Engineer: The target is the small ribosomal subunit protein eS6 from the TACK group: MPEFKCVISDPKTGTAKTVELKGDEARPLLNLKIGDEIEGSLLGLKGKRLIITGGSDRSGFPMIKGIHGGVKRKVLLSKGVGLRKVEKGERKRVTVRGEVITEDIYQINLVIKEG

The starting nanobody is: QVQLVETGGGLVQPGGSLRLSCTASGYDFYNPADNWVRQAPGKGLEWLSGIDINVDETYYVDSVKGRFTISRDNAKNTLYLQMNSLQPDDTAVYFCARGFHIGIIEAFDYWGQGTQVTVSS

Analyst: Every structure and binding outcome here comes from computation rather than experiment.

Engineer: Summarise what the binder substitutions Ile53 to Val and Ile102 to Glu do to binding.

Analyst: Predicted binding is greatly reduced, so the start remains the reference, the design to beat. Ile53 in CDR2 rests against target Arg84, and Ile102 in CDR3 makes a backbone hydrogen bond to target Ser9. The variant has no reliable pose, so contacts cannot explain the loss.

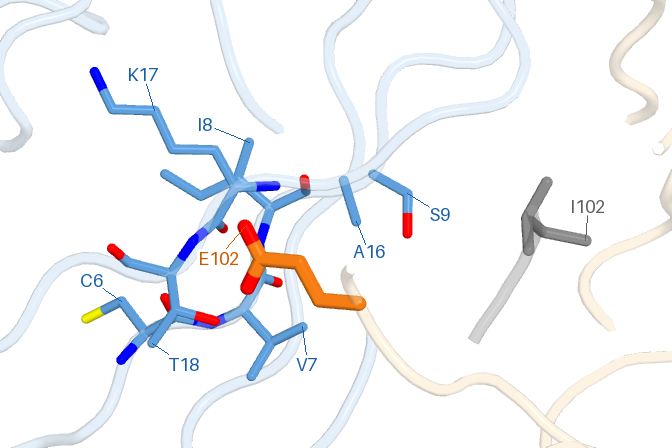
Ile102 to Glu is overlaid on the earlier pose near target Val7, Ser9 and Ala16, with the old side chain gray, the new one orange and the target blue. Each close-up shows one of several predicted models, with close polar atoms joined by dashes; some don't hold up in repeat predictions, and the text doesn't count them.

Engineer: Does the design with Glu57 to Gln and Ile104 to Ala lose affinity?

Analyst: No, it gains predicted affinity and becomes the reference. Glu57 in CDR2 only grazes target Ile51 and Lys113, and Gln holds no lasting contact. In CDR3, Ile104 lies against target Ala16, which the new Ala hardly reaches. Shedding charge or bulk may help, but the contacts show no clear cause.

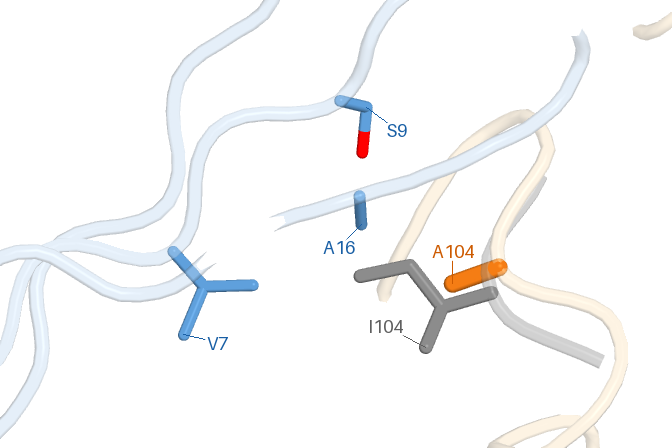
Ile104 to Ala is shown with target Val7, Ser9 and Ala16.

Engineer: Verdict on Ile53 to Leu with Gly103 to Ala?

Analyst: Detrimental, as modelled, and the reference stays. Leu53 keeps the contact with target Arg84. Gly103 in CDR3 brushes target Gly14 and Thr15, whereas Ala meets target Val7 in a different binding pose. Either substitution could be responsible.

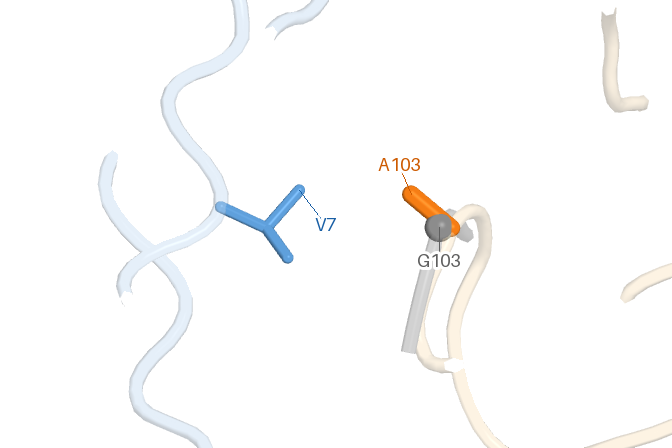
Gly103 to Ala appears beside target Val7, with the old binder overlaid on the new pose.

Engineer: With Gly26 to Ile and Asp52 to Leu, would the binder lose its grip?

Analyst: Yes, its predicted grip loosens sharply, so neither is kept. Gly26 in CDR1 lightly touches target Val86, as Asp52 in CDR2 does target Thr53. Larger hydrophobic side chains might disturb these loops, but no dependable pose emerges to show it.

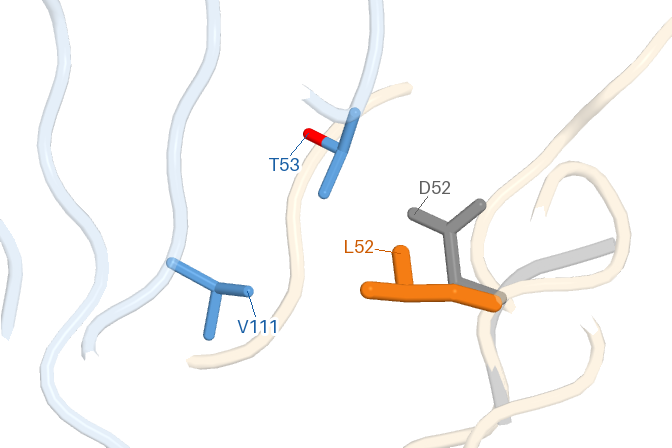
Asp52 to Leu is shown with target Thr53 and Val111.

Engineer: Does Asp52 to Glu with Asn54 to Asp help or hurt?

Analyst: It hurts badly in the prediction, and the reference holds. Asn54 in CDR2 contacts target Ile34 and hydrogen-bonds to the backbone of target Thr53. Asp lacks the amide's hydrogen bond donor, which may matter, though the variant's pose is too uncertain to tell.

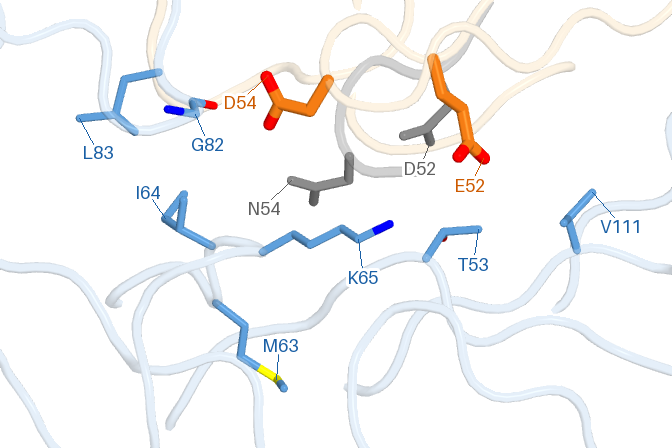
Asn54 to Asp and Asp52 to Glu are overlaid on the earlier pose near target Thr53, Met63 and Lys65.

Engineer: Would Asn31 to Asp with Asp52 to Glu bind more weakly than the reference, or more strongly?

Analyst: More weakly, by prediction, so both are dropped. Position 31 in CDR1 keeps its backbone hydrogen bond to target Arg84, and the longer Glu52 presses on target Thr53. However, the pose shifts. Binder Tyr27 leaves target Leu77, and binder Phe29 trades target Pro62 and Val96 for Val86 and Lys92, which may be a poor exchange.

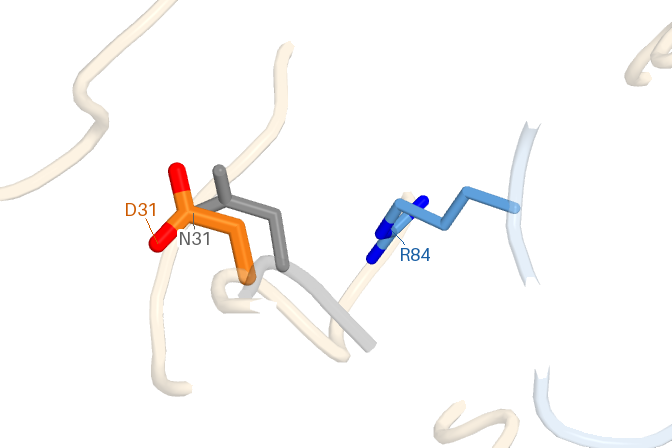
Asn31 to Asp is shown beside target Arg84.

Engineer: Summarise the effect of Arg98 to Leu with His101 to Tyr.

Analyst: Predicted binding is greatly enhanced, making this the reference. Arg98 in CDR3 puts a positive charge near target Arg84, and Leu keeps that contact while plausibly relieving repulsion. Tyr101 sits against target Val7 and Asn109, as His does. Binder Asp62 also gains a backbone hydrogen bond with target Lys12, and binder Ile102 settles against target Ser9. The two substitutions cannot be separated here.

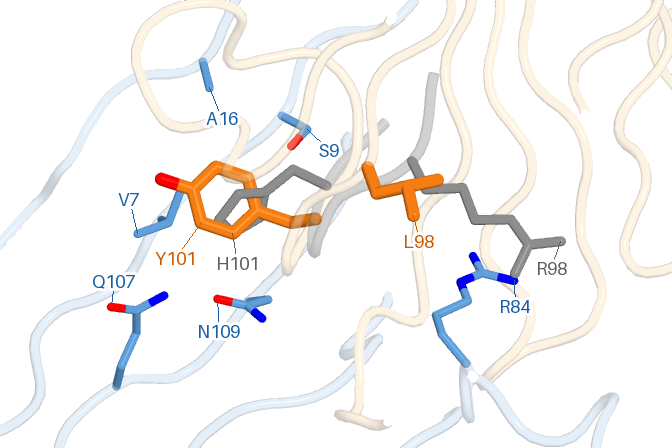
His101 to Tyr and Arg98 to Leu are shown with target Val7, Arg84 and Asn109.

Engineer: Does Leu98 to Arg with Phe100 to Asn lose affinity?

Analyst: Yes, much of the predicted affinity is lost, and the reference stands. Arg98 again brings like charge close to target Arg84. The ring of Phe100 in CDR3 covers target Gly55, Ser56, Gln107 and Asn109, while the small, polar Asn only skims Asn109. Repulsion and lost packing may both contribute.

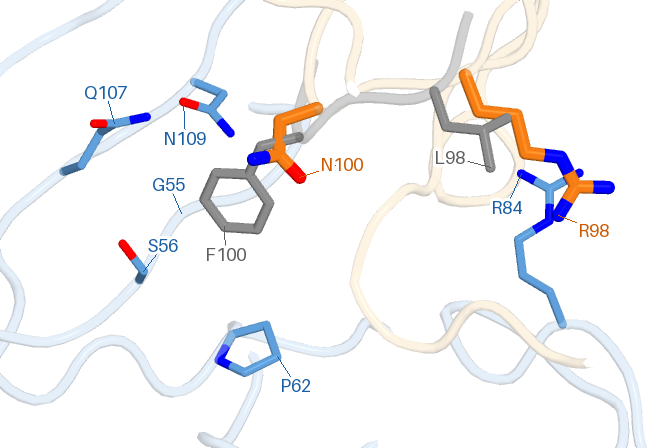
Phe100 to Asn and Leu98 to Arg are shown with target Gly55, Ser56, Arg84, Gln107 and Asn109.

Engineer: Verdict on Asp34 to Leu with Val55 to Tyr?

Analyst: Strongly detrimental in the model, so neither carries forward. Asp34 in CDR1 forms a salt bridge with target Arg84, and Val55 in CDR2 rests on target Thr53. Leu cannot make that bridge and Tyr may crowd its site, but there is no trustworthy pose to check.

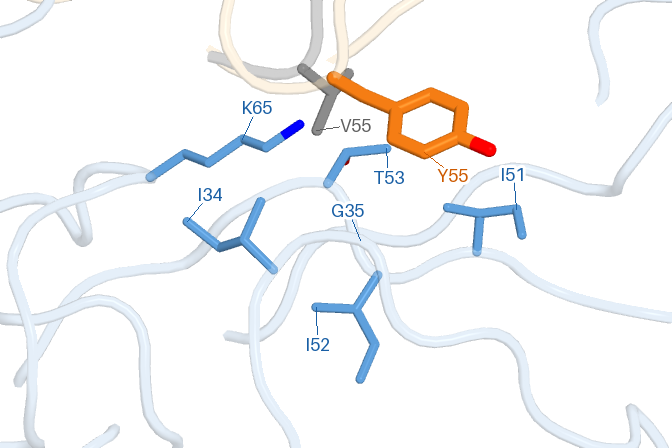
Val55 to Tyr is shown among target Ile34, Ile51, Thr53 and Lys65.

Engineer: Would Tyr101 to Gly with Gly103 to Ala loosen the grip?

Analyst: No, the modelled grip tightens, and this becomes the reference. Gly101 gives up the ring's packing against target Val7 and Asn109, and binder Phe100 also loses Asn109. Ala103 nestles against target Gly14, which Gly103 only brushes. Moving the flexible glycine may let CDR3 settle better. Ala103 also appears in an earlier, poorer design, so context may matter.

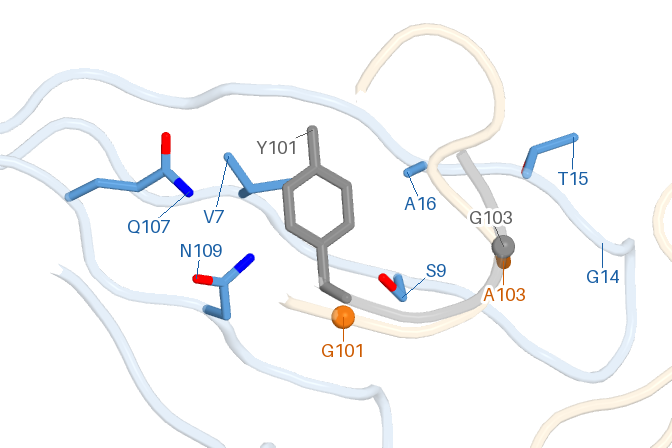
Tyr101 to Gly and Gly103 to Ala are shown with target Val7, Gly14 and Asn109.

Engineer: Does Tyr30 to Leu with Pro32 to Ser help or hurt?

Analyst: Neither, by prediction, so the reference is unchanged. In CDR1, Leu30 keeps Tyr's contact with target Pro62 and adds target Leu83, while Ser32 loses only a faint touch on target Val81. Position 30 seems not to require an aromatic ring.

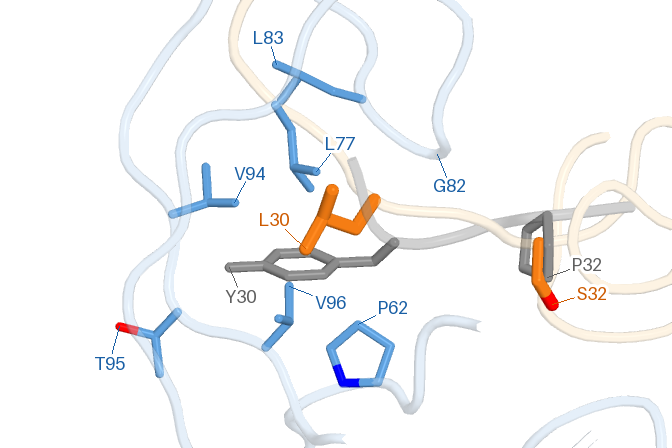
Tyr30 to Leu and Pro32 to Ser are shown near target Pro62 and Leu83.

Engineer: Would Asp34 to Glu with Ile53 to Leu bind more weakly or more strongly?

Analyst: Probably neither; predicted binding is roughly equal, and the reference stays. Asp34 now lies against target Leu83, and Glu adds a hydrogen bond to that backbone. Binder Asp28 also gains a salt bridge with target Arg84. Ile53 fits against target Val81 and Gly82, but Leu scarcely reaches Gly82, so gains and losses may cancel.

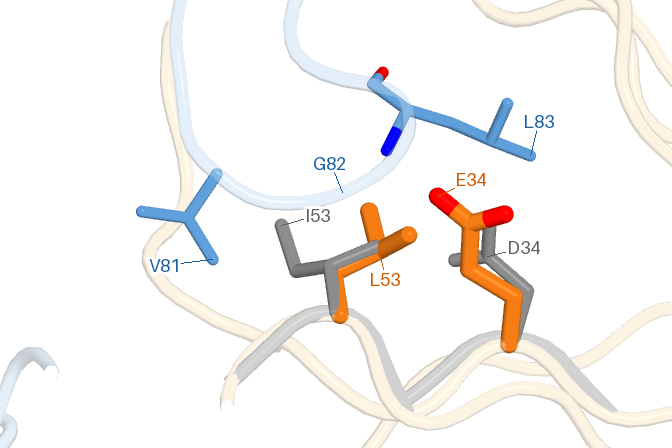
Asp34 to Glu and Ile53 to Leu are shown with target Val81, Gly82 and Leu83.

Engineer: Summarise the consequence of Ile102 to Tyr with Ala104 to Trp.

Analyst: Computed binding is greatly reduced, and both are discarded. Tyr102 keeps the backbone hydrogen bond and packing at target Ser9 but loses Ile's contacts with target Pro11 and Val111. Trp104 spreads over target Val7, Ala16 and Thr18, where Ala makes little contact. The rings may be too bulky for this strand surface.

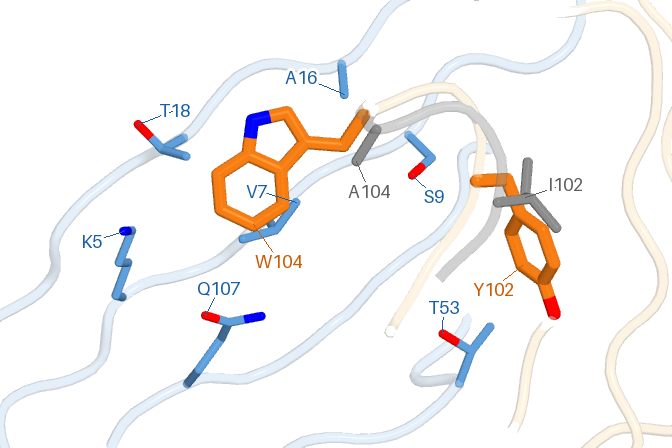
Ile102 to Tyr and Ala104 to Trp are shown with target Val7, Ser9, Ala16 and Thr18.

Engineer: Does Asp52 to Ser with Asn54 to Gln lose affinity?

Analyst: Yes, predicted affinity falls, and the reference holds. Asn54 hydrogen-bonds to the target backbone at Thr53, Met63 and Lys65. Gln adds contact with target Ile64 but loses the Thr53 bond, suggesting that the shorter amide fits better. Ser52, like Asp, only grazes target Thr53, though it may share the blame.

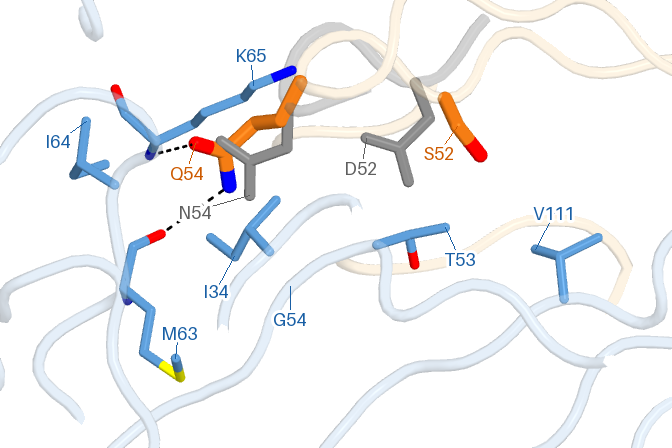
Asn54 to Gln and Asp52 to Ser are shown with target Thr53, Met63, Ile64 and Lys65.

Engineer: Verdict on Phe29 to Met with Tyr30 to Phe?

Analyst: Neutral, as modelled, so neither is adopted. Position 29 has only glancing contacts either way. Phe30, lacking the hydroxyl, keeps target Pro62 and adds target Ile64, Val81 and Gly82. That suits a nonpolar patch, yet the pair brings no net gain.

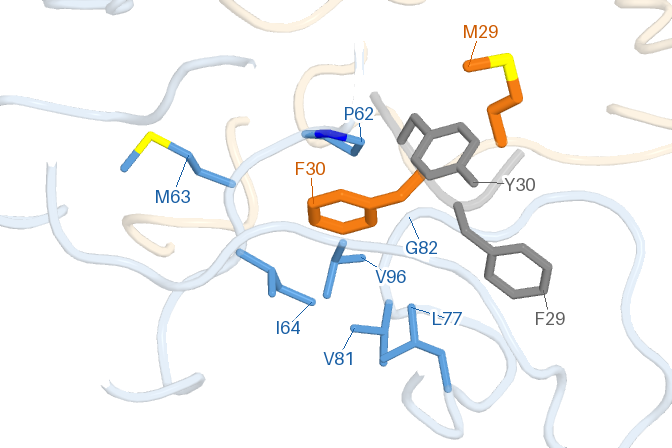
Tyr30 to Phe and Phe29 to Met are shown with target Pro62, Ile64, Val81 and Gly82.

Engineer: With Asp52 to Asn and Ala103 to Leu, would the binder lose its grip?

Analyst: Yes, its grip is expected to loosen, and the reference remains. Position 52 still just brushes target Thr53. Leu103 extends beyond target Gly14 to Ser9, Asp10, Pro11, Thr15 and Ala16. Meanwhile binder Trp47 loses target Gly14, and binder Ile102 loses its packing against target Ser9 and Pro11. Leu may be displacing its neighbours.

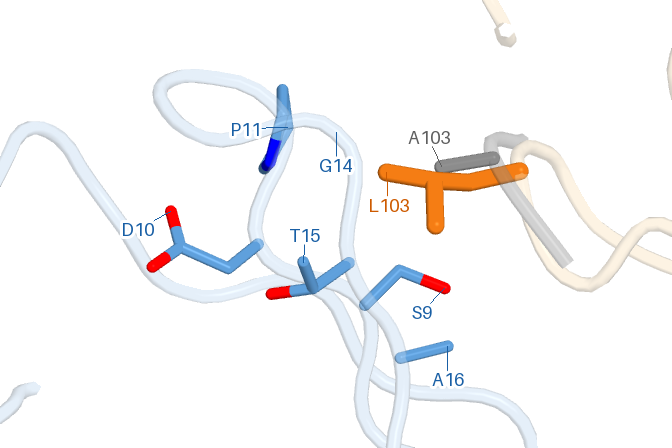
Ala103 to Leu is shown with target Ser9, Pro11, Gly14 and Ala16.

Engineer: Does Asp34 to Phe with Tyr59 to Leu help or hurt?

Analyst: It hurts predicted binding, so both are dropped. Leu59 in CDR2 preserves Tyr's contacts with target Pro11 and Val111. Position 34 moves from target Leu83 to Val81 and Gly82, and the pose shifts, separating binder Asn77 from target Arg84 and binder Asn54 from target Ile34. Accommodating the new ring may cause that shift.

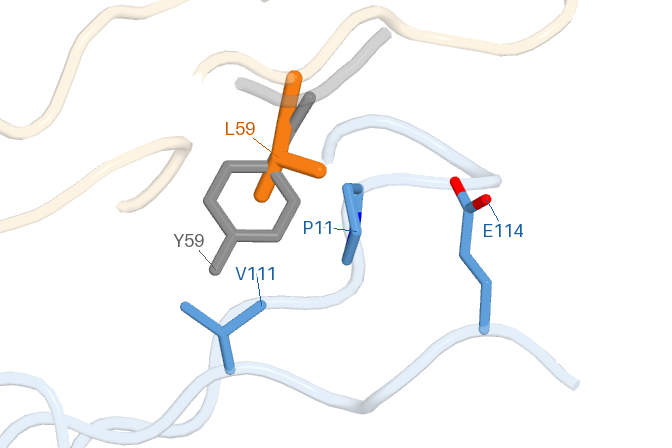
Tyr59 to Leu is shown with target Pro11, Val111 and Glu114.

Engineer: Would Leu98 to Arg with Ile102 to Phe bind more weakly or more strongly?

Analyst: Far more weakly, by prediction, and the reference stands. Leu98 now contacts target Leu83, whereas Arg sits by the positive target Arg84. Phe102 keeps the backbone hydrogen bond to target Ser9 but loses the packing against target Ser9, Pro11 and Val111. Both substitutions plausibly cost something.

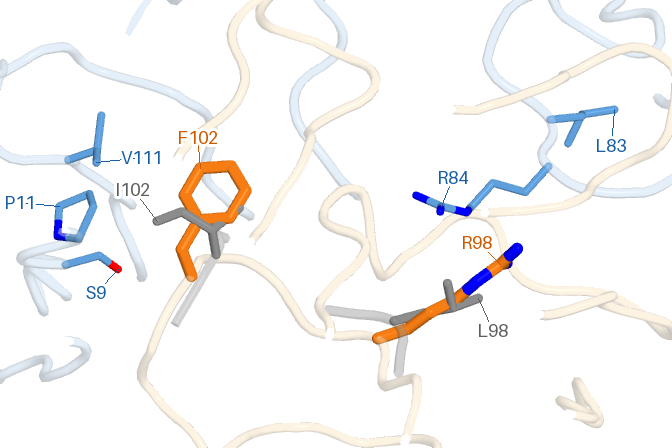
Ile102 to Phe and Leu98 to Arg are shown with target Ser9, Pro11, Leu83, Arg84 and Val111.

Engineer: Does Asp34 to Glu with Asp52 to Asn lose affinity?

Analyst: Yes, predicted affinity drops steeply, and neither is kept. Asp34 rests on target Leu83 and Asp52 grazes target Thr53, but the variant has no credible pose. Glu34 is tolerated alongside Leu53, which casts suspicion on Asn52 or the combination. The contacts leave this unexplained.

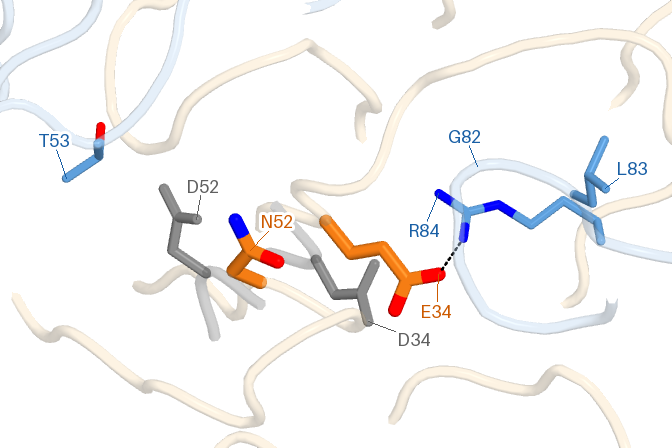
Asp34 to Glu and Asp52 to Asn are shown with target Thr53, Leu83 and Arg84.

Engineer: Which design is best overall?

Analyst: The one carrying Glu57 to Gln, Arg98 to Leu, His101 to Gly, Gly103 to Ala and Ile104 to Ala. It has a confidently modelled interface and is predicted to bind far better than the start: QVQLVETGGGLVQPGGSLRLSCTASGYDFYNPADNWVRQAPGKGLEWLSGIDINVDQTYYVDSVKGRFTISRDNAKNTLYLQMNSLQPDDTAVYFCALGFGIAAIEAFDYWGQGTQVTVSS

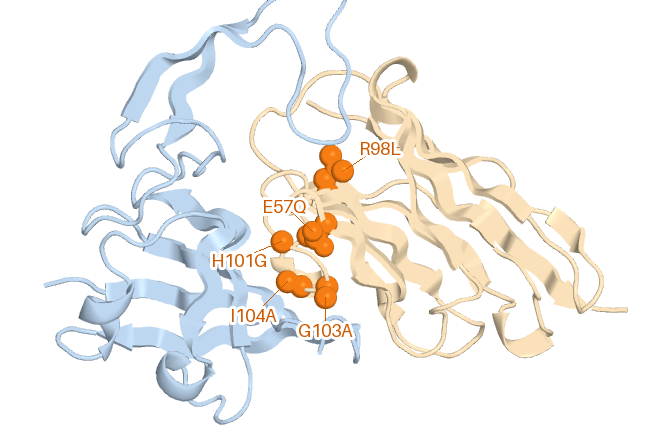
The whole complex shows the target in pale blue and the binder in pale orange, with side chains that differ from the start as orange spheres.

Engineer: What does this target want from a binder?

Analyst: The substitutions come in pairs, so preferences at single positions are inferences. In CDR3, the predictions favor uncharged Leu98 near target Leu83 and Arg84, aromatic Phe100 against target Ser56 and Pro62, and aliphatic Ile102 against target Ser9, Pro11 and Val111. They favor small residues around these, at binder positions 101, 103 and 104.

In CDR2, they favor the short amide of Asn54 bonding to the target backbone. They also favor keeping Asp52, since every design replacing it fares worse despite its faint contact. In CDR1, position 30 accepts Tyr, Phe or Leu against target Pro62, and position 34 does best with an acidic side chain.

They disfavor positive charge at binder position 98, Glu or aromatic rings at 102, and bulky residues at 34, 55, 103 or 104, even where that bulk touches more of the target.